# Side chains at the interface of a minibinder and a Halomonas acetyltransferase

Let's begin with a phenylalanine. It sits in a loop of our target, a ribosomal-protein-alanine N-acetyltransferase from Halomonas, between a proline and an aspartate, so that oily and charged surfaces lie side by side. Facing it is a minibinder of 73 residues. Every structure and binding effect we will discuss is computed, and none has been measured.

Here is the target: MKIAELHNTDVGALLALEARAQSGASQALLTEALVDDAACVMGCWQAGELIGYALLARLPFDAELQAIGVLPERRGEGIGGELFGAVLAVAADWQSERILLEVRESNASARALYASAGFQQDGMRRDYYPAAEGAAGRESALLMSRSI

And here is the starting binder: MIVAEIVEDGIIVLIVRRRGNRGPYLYIYVRLELPGEPPTTRYFNVDIDDDDDDDDELRELAEEVYRAARAAL

Computed backbone of the complex, before any changes:
């Protein structure tokens, strides 16, 4: 298992991974991040296969974790935690004050996971996410952060 | 990427244009440096349309955020 920054030559592997991981990140967001000087995409490789990724965006005083995705059959193996550790190191290198993220209000397990990792809720954006399939309207997002 | 900045009276307001999962947005950072106290910071995000990039509007937004921060002192 090797964690390394992805580059534009990895775009095919990244988009193929996201199609399976379904982290919510769009193809446009990921493609643009690979060529954006203010972004870093960390990938987790095993046996030549990209099995997870995390996208971190650089802001003047903060870093934003915009996506994290792991192959469905590889979840529960600690890959997400390794990727999170890697983006924390990137944020520290950037001298960021905080790492920020947004999570669906209804995603109690992710909220609990982030709270146990030291994130705190900073606010909420009403009607941010599309509602679950078959429901009308949009779902609120929680804004969470943690110090670096 | 910084599209507006005000640094005045111990208040820093930065507005940065970014792209997120739902399209372009503004990251707004406010820092208050009060005498005798640790600095405090706040942030918030505002979704925008791709065509909402009028520099005058962004400057006015920064001034509005600055005035709100100043009024809270």
């Amino acid at each position: 298992m090797k964690i390394a920054e992805l580059h534009n030559t990895d775009v095919g592997a990244l988009l193929a991974l996201e199609a399976r991981a379904q982290s919510g990140a769009s193809q446009a967001l990921l493609t643009e991040a690979l060529v954006d000087d203010a972004a870093c995409v960390m990938g987790c490789w095993q046996a030549g296969e990209l099995i997870g990724y995390a996208l971190l965006a650089r802001l003047p005083f903060d870093a934003e974790l915009q996506a994290i995705g792991v192959l469905p059959e590889r979840r529960g193996e600690g890959i997400g935690g390794e990727l999170f550790g890697a983006v924390l190191a990137v944020a520290a290198d950037w001298q960021s004050e905080r790492i920020l993220l947004e999570v669906r209000e209804s995603n109690a397990s992710a909220r609990a996971l982030y709270a146990s990792a030291g994130f705190q809720q900073d606010g909420m954006r009403r009607d941010y996410y599309p509602a679950a399939e078959g429901a009308a309207g949009r779902e609120s997002a929680l804004l969470m952060s943690r110090s670096i | 990427m910084i599209v507006a900045e005000i640094v005045e009276d111990g208040i820093i307001v930065l507005i940065v244009r970014r792209r997120g999962n739902r399209g372009p947005y503004l990251y707004i950072y406010v820092r208050l440096e009060l005498p005798g106290e640790p600095p405090t910071t706040r942030y918030f995000n505002v979704d925008i349309d791709d065509d909402d990039d009028d520099d005058d509007e962004l400057r006015e937004l920064a001034e509005e955020v600055y005035r709100a921060a100043r009024a809270a002192l």

The binder presents a sheet of four strands. Its Ile2, Leu14 and Val16 gather around target Pro60, while its Leu14 and Tyr29 meet that phenylalanine, Phe61. Binder arginines and tyrosines also reach several of the target's acidic side chains. Each candidate is made from the running best and compared with it, beginning with this design.

## L14R and R31K

Our first candidate combines L14R and R31K, and predicted binding is weaker. Binder Leu14 normally lies against target Pro60 and Phe61, while binder Arg31 forms a salt bridge with target Glu97. A charge may suit that oily patch poorly, and lysine has less reach than arginine. The candidate has no reliable placement, however, so both ideas remain guesses.

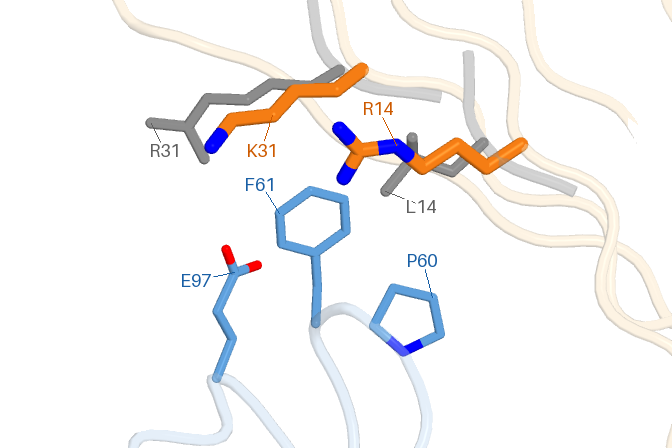
L14R and R31K, with old side chains in gray, new ones in orange, and target Pro60, Phe61 and Glu97 in blue. These views use one predicted model apiece and draw its polar contacts as dashes; some don't hold up in repeat predictions, and the text doesn't count them.

## R22Y and D47W

Two loop replacements, R22Y and D47W, are together predicted to be helpful, and both enter the running best. Binder Arg22 rested against target Tyr128, whereas the tyrosine meets Tyr129 and Pro130. Binder position 47 trades a salt bridge with target Arg125 for packing against Arg125 and Tyr128. Aromatic rings plausibly suit this ring-rich target loop, but we cannot divide the credit.

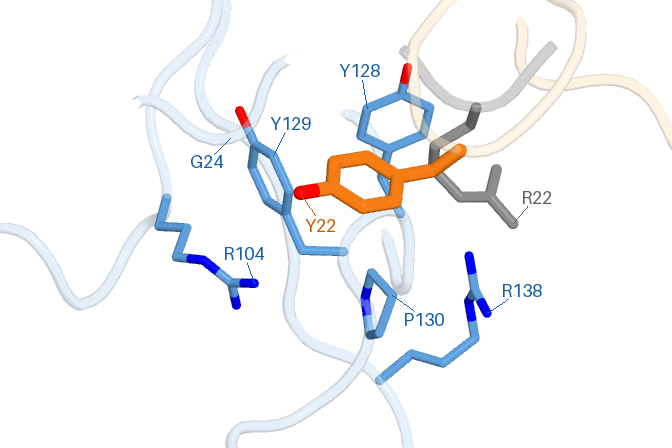
R22Y beside target Tyr128, Tyr129 and Pro130.

## R18V

With R18V alone, predicted binding is stronger, so we carry it forward. Binder Arg18, on the second strand, leaned on target Leu59; valine only grazes Leu59, Glu64 and Gln66. Meanwhile, binder Asn21 and Tyr22 gain backbone hydrogen bonds to target Tyr128. Perhaps a small residue that favors strands lets the neighboring loop settle.

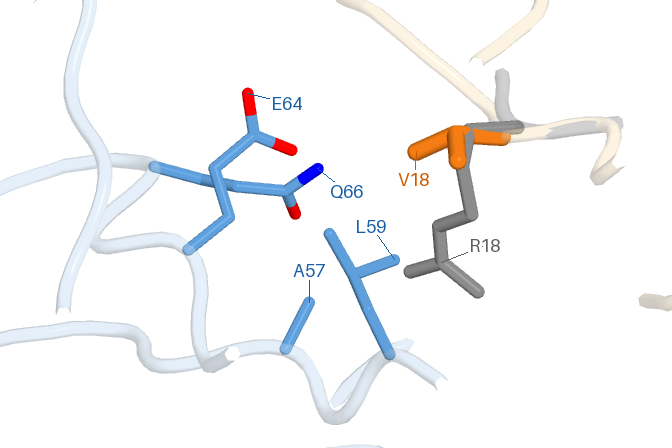
R18V near target Leu59, Glu64 and Gln66.

## Y22I and W47D

Now take Y22I with W47D. The pair is predicted to be harmless but brings no gain, so the running best stands. Binder Ile22 still meets target Tyr128 and Tyr129, though it misses Pro130. Binder Asp47 gives up tryptophan's broad contact and recovers the salt bridge to target Arg125, which may offset the lost packing.

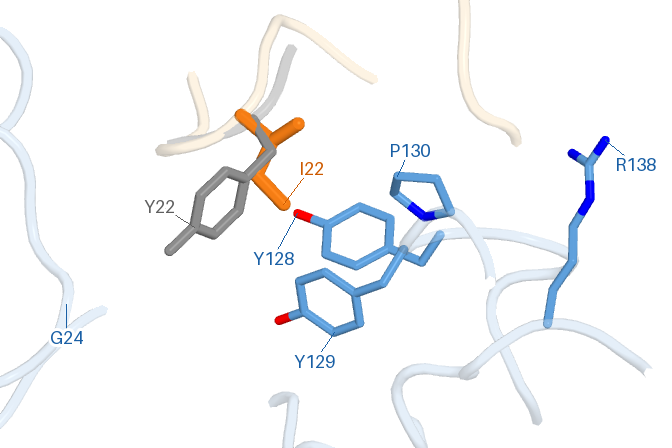
Y22I with target Tyr128, Tyr129 and Pro130.

## R31Y

R31Y, on the third strand, makes predicted binding much weaker. Binder Arg31 did two jobs, lying against target Phe61 and pairing with Glu97. Tyrosine finds no lasting partner, the binder shifts, and its backbone hydrogen bonds to target Tyr128 disappear. Because this replacement comes alone, we can reasonably infer that the long, positive side chain helps position the whole binder.

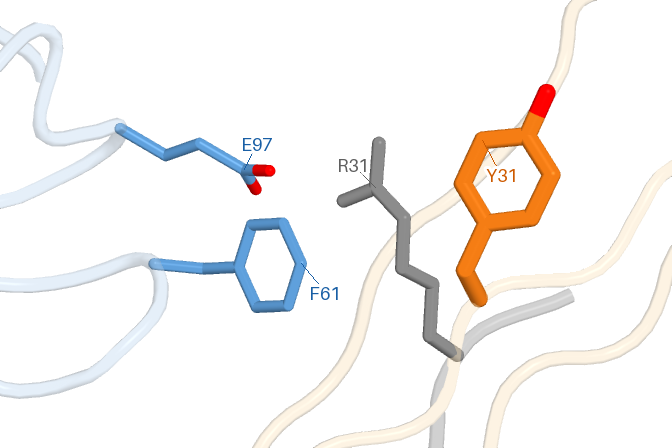
R31Y opposite target Phe61 and Glu97.

## R19Y and Y27D

The combination of R19Y and Y27D is predicted to be very harmful. Binder Arg19 had a salt bridge to target Glu32, which tyrosine cannot form. Binder Tyr27 lay against target Leu59 and Leu100 and hydrogen-bonded to Glu64; aspartate merely brushes Leu59 and brings negative charge into an acidic neighborhood. Either replacement could account for the damage.

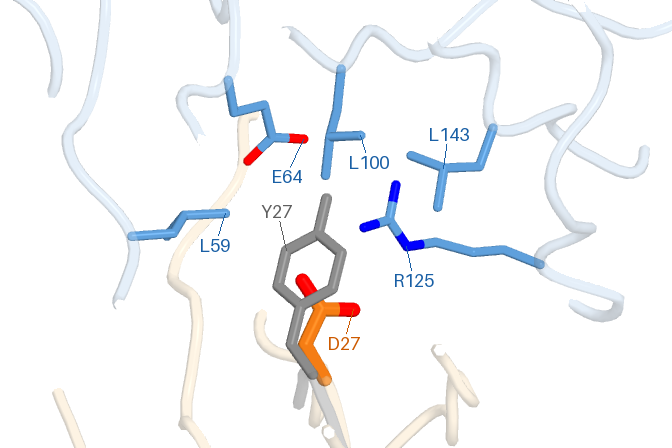
Y27D among target Leu59, Glu64 and Leu100.

## N21S and Y29K

What about N21S with Y29K? Predicted binding is far weaker. Binder Asn21 engaged target Gly24 through Ser26, as well as Tyr128; serine bonds to the Gln66 backbone instead. Binder Lys29 gains salt bridges to target Asp62 and Glu97 but loses tyrosine's contact with Pro60, and the binder moves. New charge pairs apparently cannot make up for the disturbed fit.

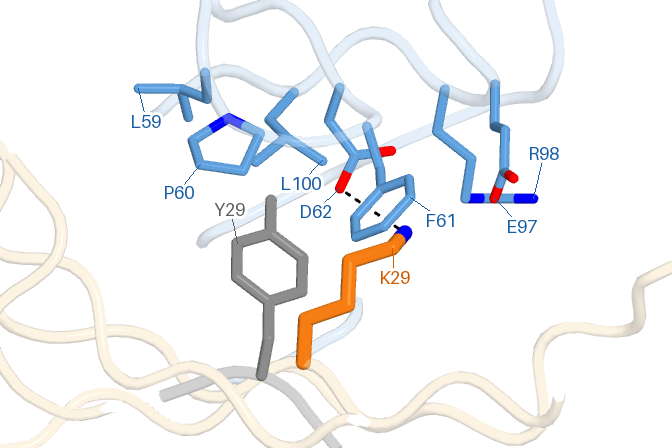
Y29K with target Pro60, Phe61, Asp62 and Glu97.

## Y27L and Y29H

Y27L and Y29H replace two tyrosines on the third strand, and predicted binding weakens. Binder Leu27 scarcely reaches target Leu59 and cannot hydrogen-bond to Glu64. Binder His29 keeps target Pro60 but lets go of Phe61 and Asp62. This mixed surface seems to prefer a large ring with a polar tip at one or both positions.

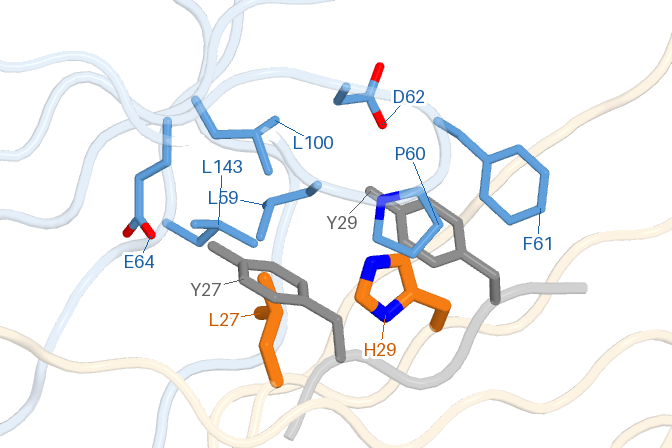
Y27L and Y29H facing target Leu59, Pro60, Phe61, Asp62 and Glu64.

## Y27F and R31E

Pairing Y27F with R31E is predicted to be severely harmful. Phenylalanine lacks the hydroxyl that binder Tyr27 offered to target Glu64, and binder Glu31 would face a like charge in target Glu97. The reversal is suspect, given R31Y, but the modelled complex is too uncertain to show what either replacement does.

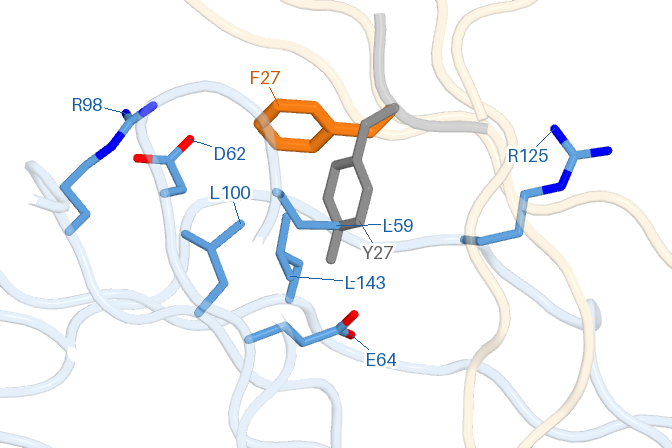
Y27F with target Leu59, Glu64 and Leu100.

## Y43R and W47D

For Y43R with W47D, predicted binding is stronger, and this candidate becomes the running best. On the fourth strand, binder Tyr43 touched target Arg98, Leu100 and Leu143 and hydrogen-bonded to Asp122. Arginine keeps the Leu100 contact and forms salt bridges with both Asp62 and Asp122, despite the positive Arg98 nearby.

Binder position 47 returns to aspartate, now only skimming target Met124 through Arg126. The new bridges are an appealing explanation, although Y43R is never tested alone.

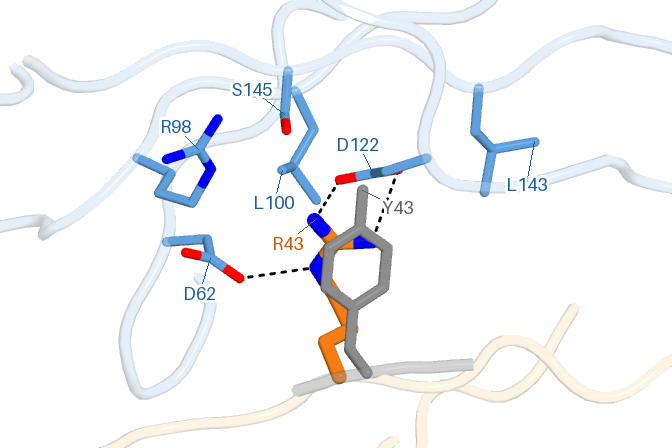
Y43R among target Asp62, Arg98, Leu100 and Asp122.

## G20M

G20M gives a binder loop glycine a side chain, and it is predicted to be harmful. Glycine hardly met target Tyr128, whereas methionine rests against both Gln66 and Tyr128. Yet binder Asn21 loses its hydrogen bond to the target Gln66 backbone, and binder Tyr22 loses its backbone bond to Tyr128. The added bulk may bend the loop out of a shape that glycine allows.

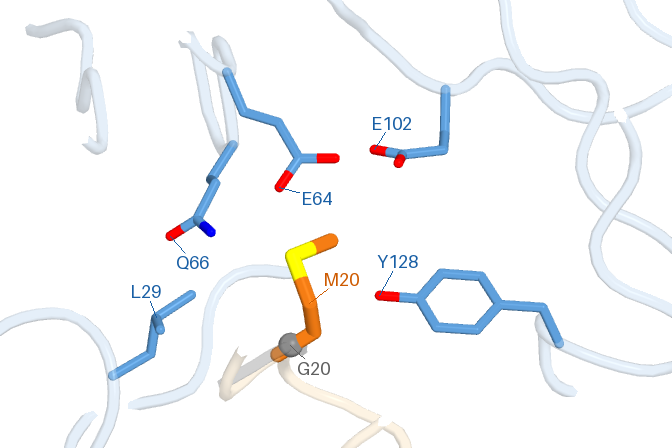
G20M near target Gln66 and Tyr128.

## Y22G and R31F

Predicted binding is much weaker when Y22G accompanies R31F. Glycine removes the binder ring that lay along target Tyr128 through Pro130, and phenylalanine removes the charge that paired with target Glu97. We have no trustworthy arrangement to inspect, but the outcome agrees with R31Y, where a ring also failed to stand in for arginine.

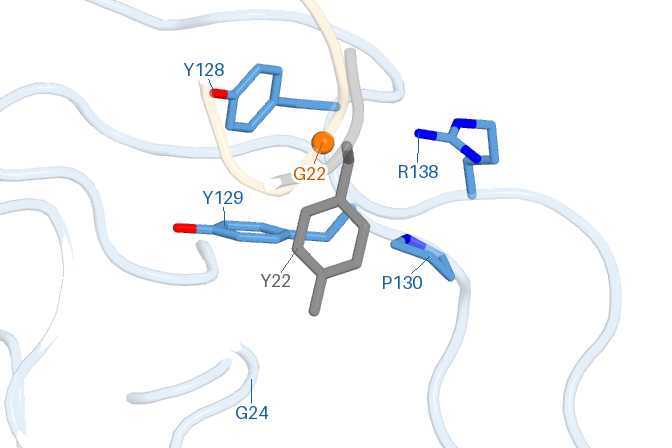
Y22G beside target Tyr128, Tyr129 and Pro130.

## N21D and N45F

Next come N21D and N45F, which together leave predicted binding weaker. Binder Asp21 keeps most of asparagine's partners but loses the target Gln66 backbone. Binder Phe45 spreads over target Gly123 through Arg125, giving up a hydrogen bond to the Met124 backbone. Binder Tyr25 and Tyr27 lose hydrogen bonds too, which suggests that the extra packing does not repay the polar losses.

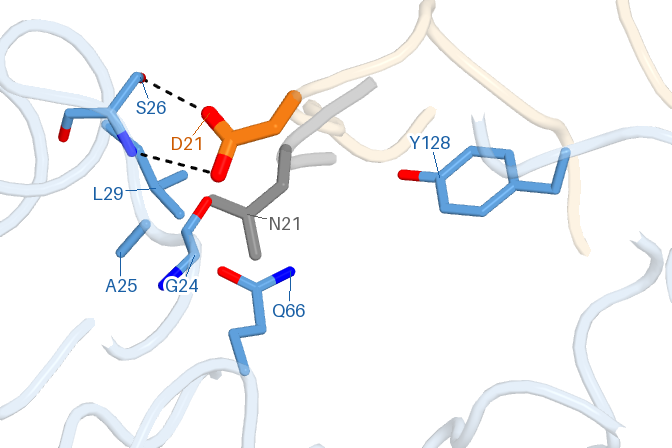
N21D with target Ala25, Ser26, Leu29, Gln66 and Tyr128.

## I2V and Y22F

I2V with Y22F leaves predicted binding about the same, and we keep the running best. On the binder's first strand, the shorter Val2 retains only a faint version of isoleucine's contact with target Pro60. Binder Phe22 preserves tyrosine's contacts with target Tyr128 through Pro130, so the hydroxyl looks dispensable.

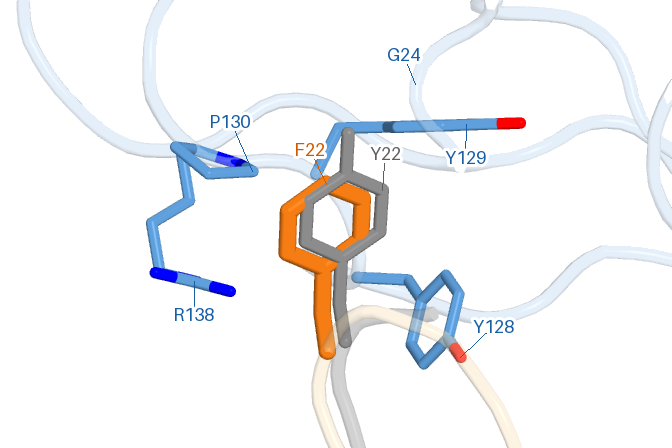
Y22F alongside target Tyr128, Tyr129 and Pro130.

## Y22H

On its own, Y22H is predicted to be harmless, with no advantage that would displace tyrosine. The binder's histidine lies along the same target residues, Tyr128 through Pro130, and keeps the backbone hydrogen bond to Tyr128. A smaller, more polar ring appears to cover this loop about as well.

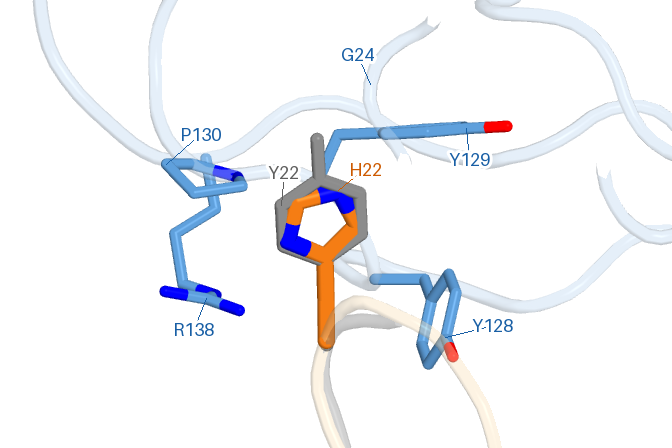
Y22H next to target Tyr128, Tyr129 and Pro130.

## Y27A and R43V

Y27A and R43V shorten side chains on neighboring strands, and predicted binding is far weaker. Binder Tyr27 reached target Leu59, Leu100 and Leu143 and hydrogen-bonded to Glu64 and Arg125; alanine holds none of them. Binder Val43 loses the salt bridges to target Asp62 and Asp122. Together, the replacements probably hollow out the middle of the interface.

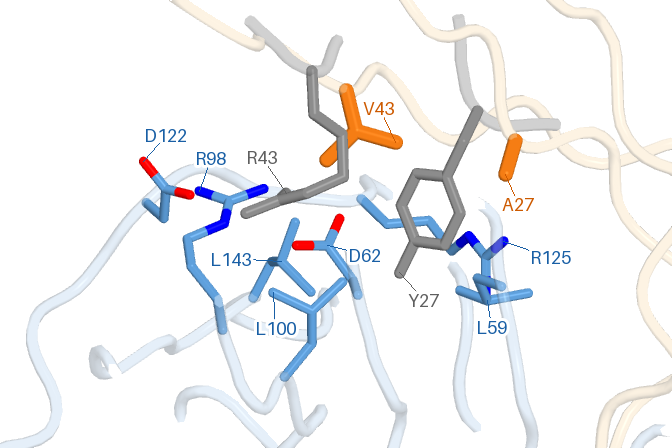
Y27A and R43V with target Leu59, Asp62, Leu100, Asp122 and Leu143.

## The design with R18V, R22Y and Y43R

The best design overall is the candidate made by Y43R and W47D. It differs from the start by R18V, R22Y and Y43R, its predicted binding is far stronger, and its interface is modelled with confidence.

Here is its sequence: MIVAEIVEDGIIVLIVRVRGNYGPYLYIYVRLELPGEPPTTRRFNVDIDDDDDDDDELRELAEEVYRAARAAL

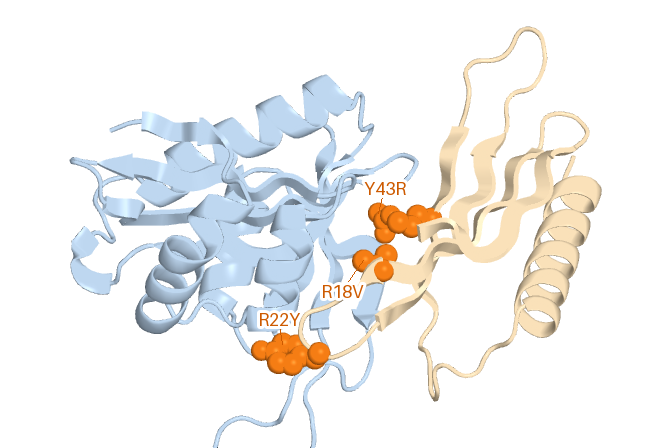
The whole complex, with the target in pale blue, the binder in pale orange, and side chains that differ from the start as orange spheres.

So what does this target want? The predictions favor arginine at binder position 31, against target Phe61 and Glu97; every candidate that replaces it fares worse. They also favor tyrosines at binder positions 27 and 29, where rings cover oily surface and hydroxyls reach target Glu64 and Asp62. Around these, they favor binder Arg43 between target Asp62 and Asp122, binder Arg19 at target Glu32, binder Leu14 over target Pro60 and Phe61, and binder Asn21 and Asn45 to bond with the target's backbone. Apart from Arg31, those preferences rest on paired replacements, so hold them more loosely.

Elsewhere on the binder, the predictions favor a compact valine at 18 and glycine at 20. Position 22 accepts several rings, and possibly isoleucine, while position 47 seems not to need a large side chain. The predictions argue against shrinking the central tyrosines, placing acids opposite the target's acids, and adding bulk that costs the surrounding hydrogen bonds.